A nanobody against a BolA family protein

The surface that this nanobody covered in the models ran from a helical face, across the edge of a beta sheet, to several loops, and it offered a mixture of histidines, charged side chains and hydrophobic patches. It belonged to a BolA family protein from an unclassified Polynucleobacter.

The target sequence was: MDTSNSTSRNGRIDKYEVALKQALPIDSLKIEDESHLHAGHVGAQGGAGHYRIFIKTPAFNGLTRVQQHRLVYDALSAWMPDEIHALAIVIQ

The starting nanobody was: EVQLQESGGGLVQAGGSLRLSCAASGSSIKDKNVGWYRQAPGKQREVVAVIYLGGIIKYVDSVKGRFTISRDNAKNTVYLQMNSLKPEDTAVYYCNVEDPLSDFYSEWGKGTLVTVSS

The two are predicted to dock like this:
Amino acid sequence: MDTSNSTSRNGRIDKYEVALKQALPIDSLKIEDESHLHAGHVGAQGGAGHYRIFIKTPAFNGLTRVQQHRLVYDALSAWMPDEIHALAIVIQ
Amino acid sequence: EVQLQESGGGLVQAGGSLRLSCAASGSSIKDKNVGWYRQAPGKQREVVAVIYLGGIIKYVDSVKGRFTISRDNAKNTVYLQMNSLKPEDTAVYYCNVEDPLSDFYSEWGKGTLVTVSS
């Protein structure tokens, strides 16, 4: 659990994980807040962050990288763009 | 790297329309997040509209129903159709391209001024 950057962000990762697990059959999942690497980015104004998602799911079988991103974006769309400025998806 | 140039800004009366274009060069915008942001004097730059990889489109509430973002990958160009313009839409409008597949590589255009008079 990353507690060093902001207390306002502690609940964000938990709810993103819940939403992904509700939308997709998840074999493994880890979400990292990488906002500290992009702190000067204009899209991060107002508290929106950069996240890296390490995910393994059979739902990706046979899909292109674009289609895989679409599944993740659909699951998290309620928080885009207000909380989530950017996502990087690492397929395991 | 991608280079972005906005055009289509100008002075328009309230209720009018403008279409902004953002021509990209140096690299394709295909499979990237593309968006429009705006910055009014004395305010922070805010998101206006984004097309995410995979085709999901999001707008800030204040422009929903009035603005439409689109892109033409063959022309390597992003558009913002702005209808029913209000004085509150006055800002410098910036095009943004972000590559979610390349560790958040991101480029901004230089901006185009939109002034909406009452």

Structures and outcomes alike were computed, not measured, with each mutation's effect inferred from how a structure prediction model scored the interface. Residues are numbered sequentially along each chain, not by an antibody scheme. Every mutation was in the nanobody, and each mutant was built on, and compared with, the best design so far.

1. We began with p.Ile56Lys in CDR2, where isoleucine had rested against Arg70, Tyr73 and Asp74 of the target helix. The mutation was predicted to weaken binding greatly, and no reliable pose emerged. Although lysine might have paired with the target's Asp74, it probably cost hydrophobic contact and brought a positive charge too near Arg70.

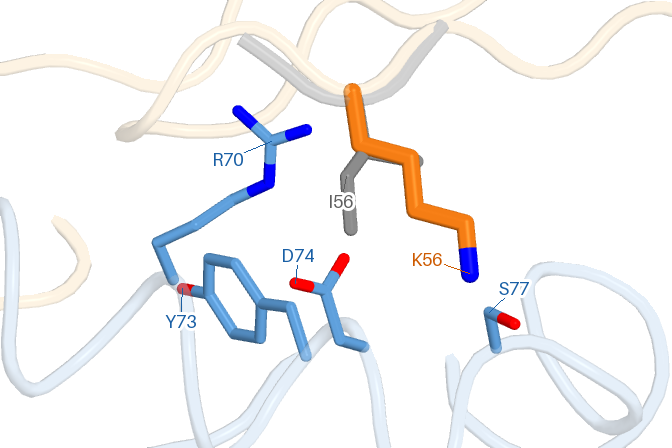
The p.Ile56Lys mutant is laid onto the earlier design's pose beside target Arg70, Tyr73, Asp74 and Ser77, with the old side chain gray, the new one orange and target residues blue. The close-ups each come from a single predicted structure, whose polar contacts are dashed; a bond that most other predictions lack is treated as absent in the text.

2. Next came p.Tyr52Phe, which removed the hydroxyl from a CDR2 ring lying against target Tyr73 and Met80. This mutant was inferior by the score, and its placement was uncertain. The hydroxyl seemed to matter, but the original contacts, which showed no hydrogen bond from it, did not reveal why.

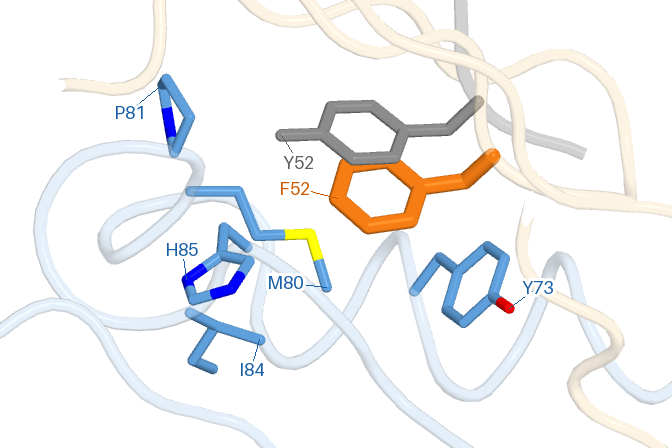
The p.Tyr52Phe mutation is shown near target Tyr73, Met80, Pro81, Ile84 and His85.

3. With p.Ile56Leu we returned to the isoleucine touching target Arg70, Tyr73 and Asp74. The mutation was predicted to strengthen binding, and this mutant became the best design so far. Leucine kept Arg70 and Tyr73 but left Asp74, while the nanobody's Lys58 lost its packing against target Ser77. Fewer contacts thus accompanied a better result. Perhaps moving the branch one carbon outward suited the helix while preserving hydrophobic character.

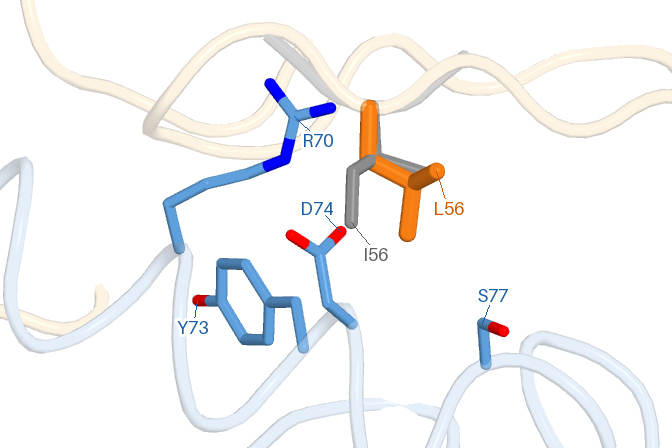
The p.Ile56Leu mutation is shown against target Arg70, Tyr73, Asp74 and Ser77.

4. The mutation p.Gly54Arg added a long, charged side chain to a CDR2 glycine that made a backbone hydrogen bond with target Arg70. By the score, the mutant was far inferior. The model could not place it with confidence, and crowding seemed a likely cause, possibly compounded by repulsion between the two arginines.

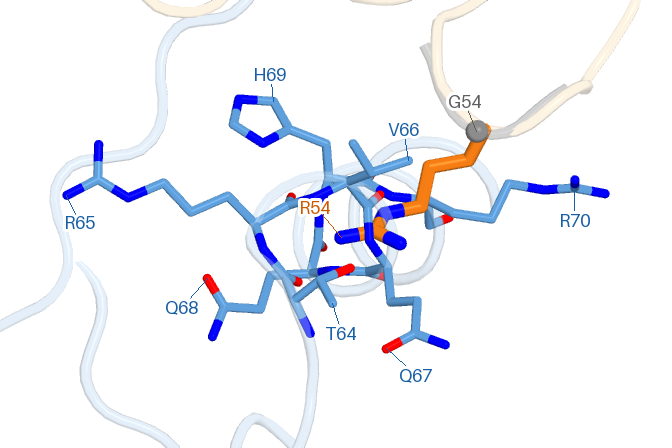
The p.Gly54Arg mutant is laid onto the earlier design's pose beside target residues Thr64 through Arg70.

5. The same glycine, with its backbone bond to target Arg70, received an aromatic side chain in p.Gly54Trp. Predicted binding weakened sharply. Tryptophan leaned on Arg70, but the hydrogen bond was gone; the nanobody's Leu56 left target Arg70 and Tyr73, and its Leu53 left target His69. New contacts elsewhere, including a hydrogen bond from framework Tyr37 to target His85, did not compensate. The bulky ring apparently displaced CDR2 from its seat on the helix.

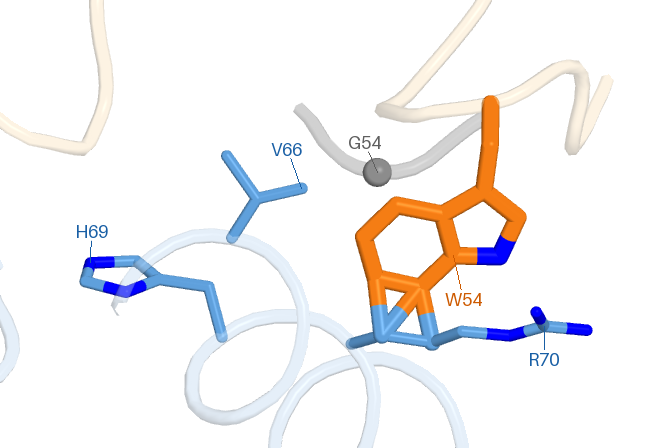
The p.Gly54Trp mutation is shown near target Val66, His69 and Arg70.

6. In CDR3, p.Ser106Arg replaced a serine that was hydrogen-bonded to His41 in a target loop. The result was a much inferior score, with no dependable pose. Arginine can also donate hydrogen bonds, but it was probably too long to reproduce this close contact.

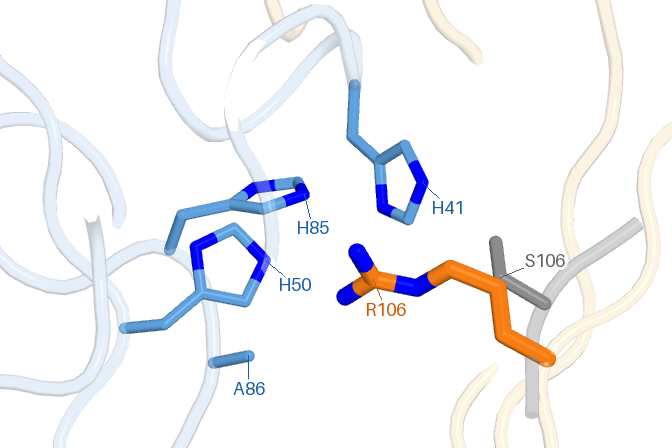
The p.Ser106Arg mutation is shown near target His41, His50, His85 and Ala86.

7. Two mutations came together in p.Leu53Ile + p.Leu101Met. Leu53 in CDR2 had touched target Val66, His69 and Tyr73, and Leu101 in CDR3 had touched His69. Predicted binding was essentially unchanged, and the pair was not carried forward. Ile53 kept the same partners, while Met101 extended its reach to target Arg65 and Val66. Both hydrophobic replacements seemed tolerated, although opposing effects could have cancelled.

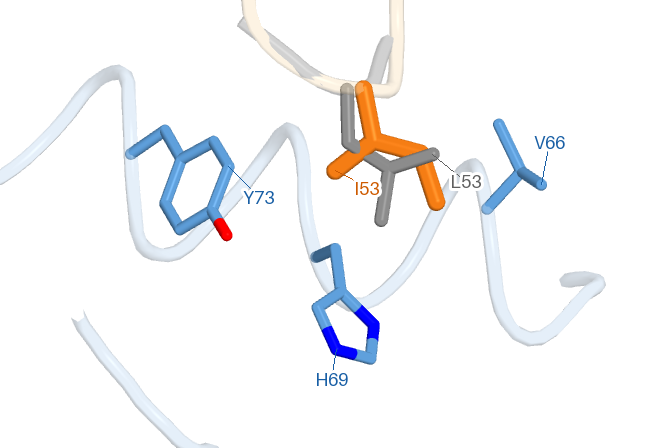
The p.Leu53Ile mutation is shown against target Val66, His69 and Tyr73.

8. In p.Gly55Ser + p.Phe104Lys, the CDR2 glycine had only grazed target Arg70, whereas the CDR3 phenylalanine had nestled among target His38, His50, Ala86, Leu87 and Ala88. The pair was predicted to weaken binding severely and left the pose unresolved. Exchanging a well-packed ring for a charged chain was the more obvious suspect, but the serine's share could not be separated.

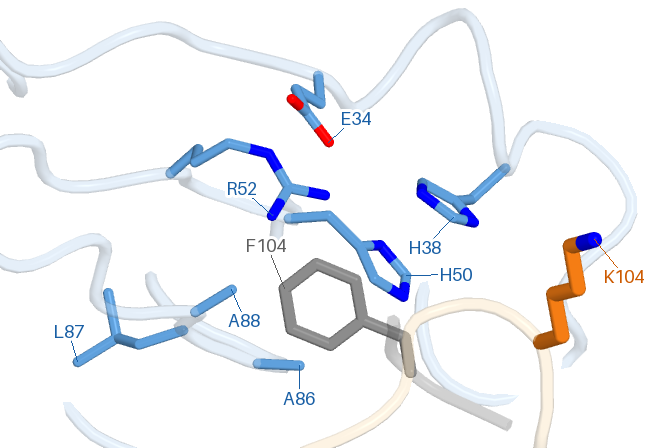
The p.Phe104Lys mutation is laid onto the earlier design's pose among target His38, His50, Arg52, Ala86, Leu87 and Ala88.

9. The mutation p.Lys58Ile changed a CDR2 lysine that lay against target Met80 and hydrogen-bonded to the backbone of Ser77. This mutant proved markedly inferior by the score, and no trustworthy complex was obtained. Lysine offers both a hydrocarbon stem for packing and an amino group for bonding, and isoleucine could presumably imitate only the first.

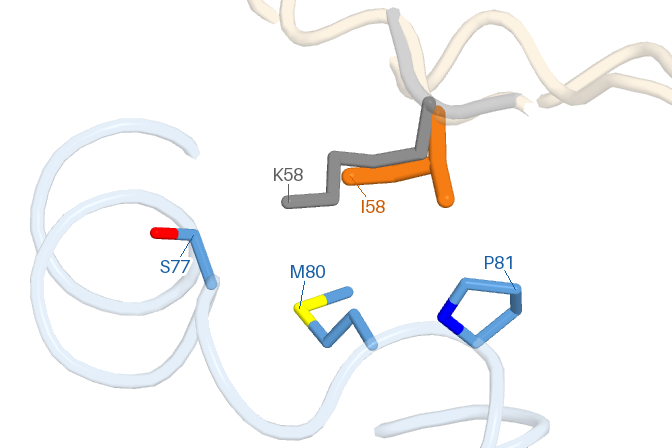
The p.Lys58Ile mutant is laid onto the earlier design's pose beside target Ser77, Met80 and Pro81.

10. With p.Leu53Tyr + p.Pro100Leu, two neighbors of target His69 changed at once: the CDR2 leucine, which also touched Val66 and Tyr73, and a CDR3 proline. A large weakening of binding was predicted, without a settled pose. Two larger side chains may have overfilled the space around that histidine, though neither could be blamed individually.

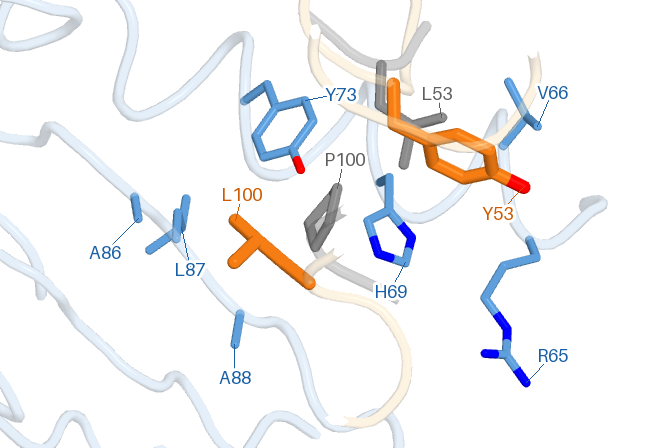
The p.Leu53Tyr + p.Pro100Leu pair is shown near target Val66, His69, Tyr73 and Ala86 through Ala88.

11. The mutation p.Gly54Asn put a modest polar side chain on the glycine whose backbone bonded to target Arg70. The mutant was inferior by the score. Asparagine touched target Arg70 and Tyr73 and hydrogen-bonded to Asp74, yet the backbone bond disappeared. The nanobody's Leu56 again left Arg70 and Tyr73, shifting to target Ser77, and its Leu53 lost target Val66. With arginine, tryptophan and asparagine all faring worse, the loop probably needed glycine's small size or backbone freedom.

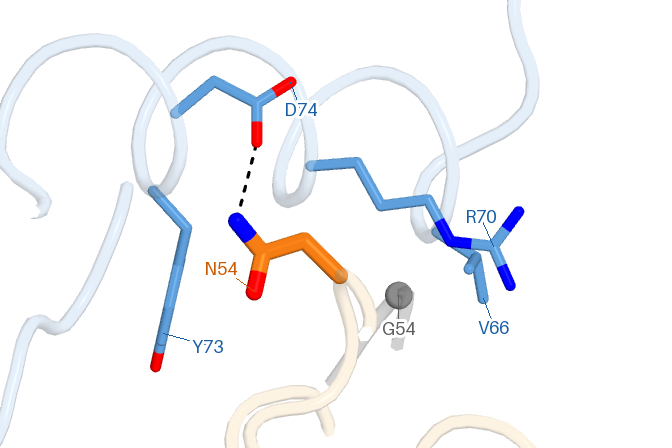
The p.Gly54Asn mutation is shown near target Val66, Arg70, Tyr73 and Asp74.

12. The pair p.Glu98Arg + p.Asp103Tyr replaced two CDR3 acids. Glu98 had hydrogen-bonded to target His41 and His85, and Asp103 had formed a salt bridge with target Arg52. Predicted binding became much weaker, and the model found no convincing arrangement. Reversing one charge and removing the other likely undid the polar match with this region, but their separate costs remained unknown.

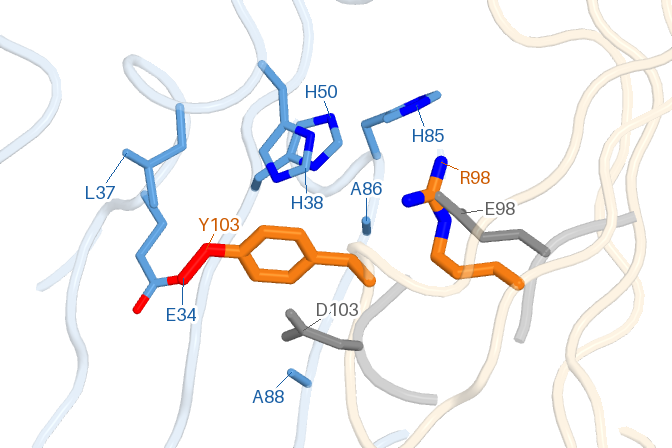
The p.Glu98Arg + p.Asp103Tyr pair is shown near target Glu34, His38, His50 and His85.

13. Also in CDR3, p.Leu101Glu + p.Phe104Ile altered the leucine on target His69 and the phenylalanine among target His38, His50 and Ala86 through Ala88. The score ranked this mutant far inferior, and its pose was unreliable. Isoleucine may have filled the ring's space poorly, or glutamate may have been too polar for its site, even with target Arg65 nearby.

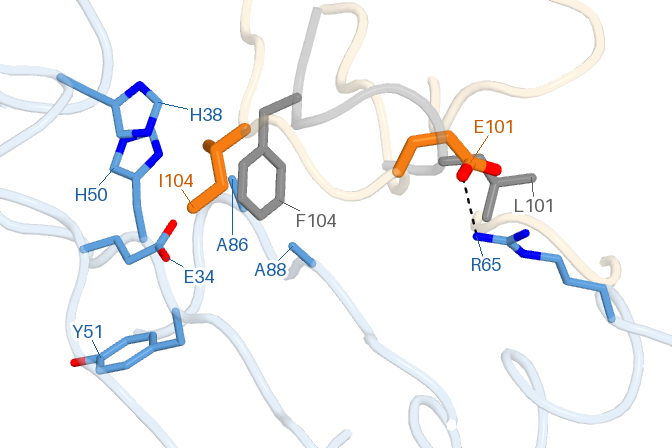
The p.Leu101Glu + p.Phe104Ile pair is shown near target His38, His50, Arg65, Ala86 and Ala88.

14. We then reached CDR1 with p.Asn33Asp, at an asparagine that merely brushed target Tyr73. The mutation was predicted to weaken binding substantially, and the mutant could not be docked confidently. So faint an original contact did not explain the loss, although the swap added a charge and removed a hydrogen bond donor.

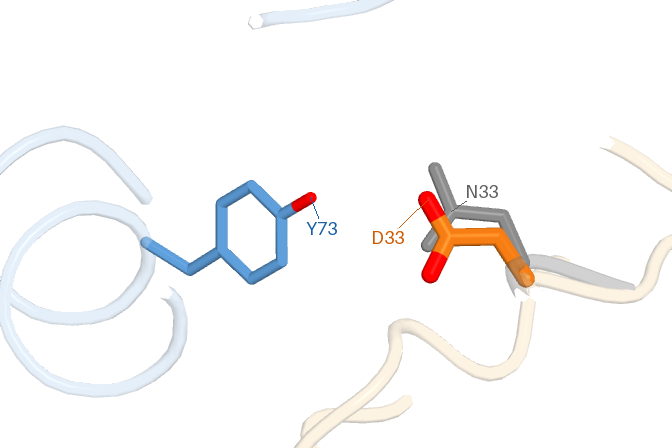
The p.Asn33Asp mutant is laid onto the earlier design's pose beside target Tyr73.

15. In p.Asn33Phe, that same light touch on target Tyr73 was entrusted to an aromatic ring. This mutant too was greatly inferior by the score and lacked a credible pose. Since both a similarly sized acid and a large hydrophobe did badly, asparagine may have helped to shape the nanobody's own loops, something the interface contacts could not confirm.

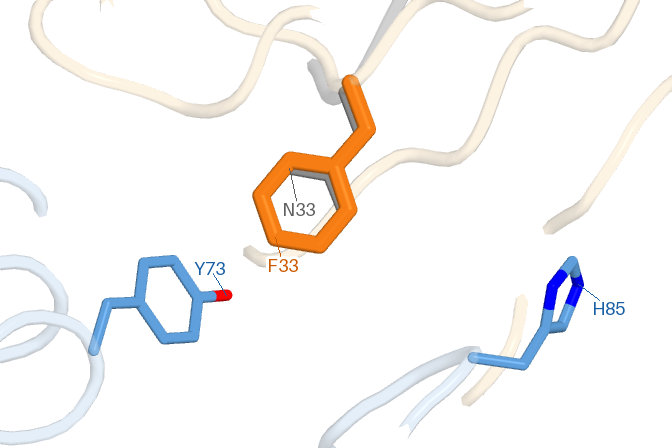
The p.Asn33Phe mutation is shown near target Tyr73 and His85.

16. The mutation p.Leu53Lys placed a charge where leucine had sat among target Val66, His69 and Tyr73. Binding was predicted to weaken heavily, with no well-defined complex. This patch probably favored a hydrocarbon side chain, since burying an amino group without a partner is costly.

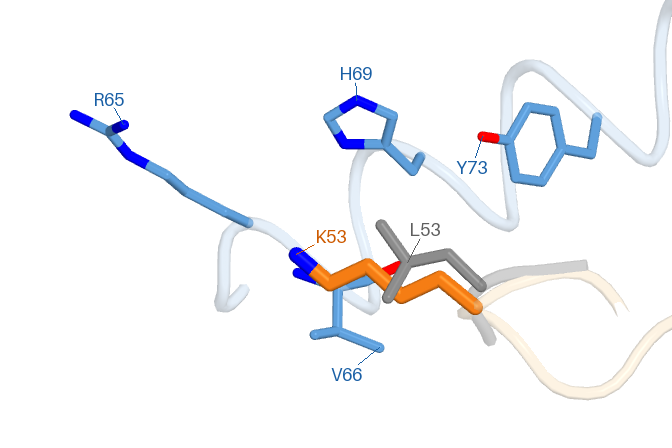
The p.Leu53Lys mutant is laid onto the earlier design's pose beside target Arg65, Val66, His69 and Tyr73.

17. The pair p.Pro100Val + p.Leu101Met changed adjacent CDR3 residues that had both rested on target His69. It was superior by the score, so both mutations joined Leu56 in the best design so far. Val100 only skimmed target His69, Tyr73 and Ala86 through Ala88, while Met101 touched Arg65 as well as His69. The backbone of framework Arg45 also regained a hydrogen bond to target Gln45. Removing proline's constraint may have let the loop settle while methionine reached farther, but this comparison could not divide the credit.

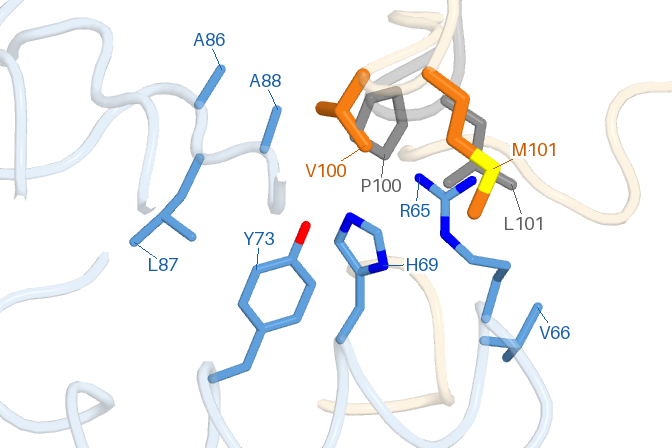
The p.Pro100Val + p.Leu101Met pair is shown near target Arg65, His69, Tyr73 and Ala86 through Ala88.

18. The mutation p.Leu53Ile now appeared alone, at a leucine that in this background touched target Val66 and His69 but no longer Tyr73. It was predicted to strengthen binding greatly and was kept. Isoleucine restored the Tyr73 contact. The nanobody's Asp31, Leu56 and Trp108 gained contacts with target Val66, Ser77 and His41, respectively, although the bond to target Gln45 was lost. This design differed from mutant 7, which had brought no gain, only by having valine instead of proline at position 100. That suggested Val100 helped the neighboring side chains to fit together.

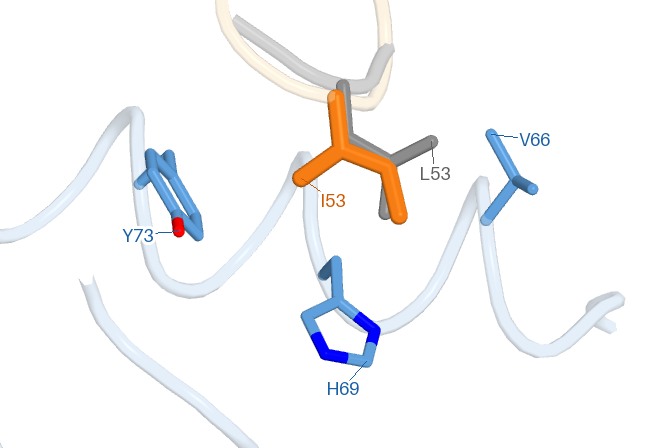
The p.Leu53Ile mutation is shown against target Val66, His69 and Tyr73.

Mutant 18 was the best design overall, carrying p.Leu53Ile + p.Ile56Leu + p.Pro100Val + p.Leu101Met. It was far superior to the start by the score, and its interface was confidently predicted.

Its sequence was: EVQLQESGGGLVQAGGSLRLSCAASGSSIKDKNVGWYRQAPGKQREVVAVIYIGGLIKYVDSVKGRFTISRDNAKNTVYLQMNSLKPEDTAVYYCNVEDVMSDFYSEWGKGTLVTVSS

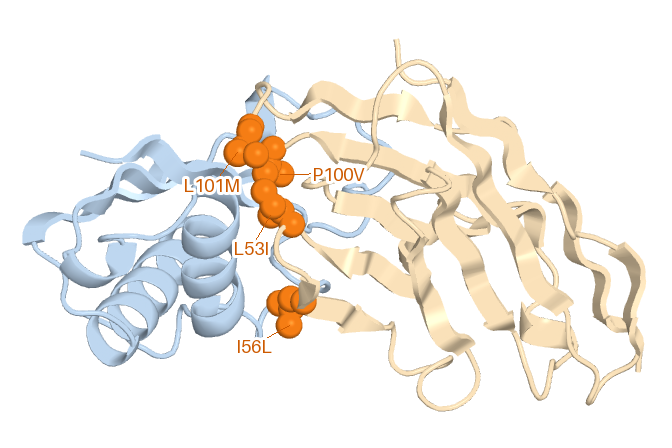
The whole final complex is shown with the target pale blue, the nanobody pale orange and the side chains that differ from the start as orange spheres.

So what did this target want from a binder? Along its helix, the predictions favored medium-sized hydrophobic side chains: Ile53 against target Val66, His69 and Tyr73, Leu56 against target Arg70, Tyr73 and Ser77, and Met101 against target Arg65 and His69. These worked best alongside Val100, which finally rested on target Leu87. The predictions also favored keeping Gly54 for its backbone bond to target Arg70, Tyr52 against target Tyr73 and Met80, Lys58 for the backbone of target Ser77, and Asn33 despite its faint contact.

Across the sheet and loops, the favored design kept the small polar Ser106 on target His41, the aromatic Phe104 among target His38, His50 and Ala86 through Ala88, and two acids, Glu98 bonded to target His50 and His85 and Asp103 paired with target Arg52. The evidence for those last three nanobody residues came only from double mutants.

The predictions argued against lysine at nanobody positions 53 and 56, any of the tested side chains at 54, and the removal of established polar contacts. Above all, they favored subtle changes of hydrophobic shape, each judged in the company of its neighbors.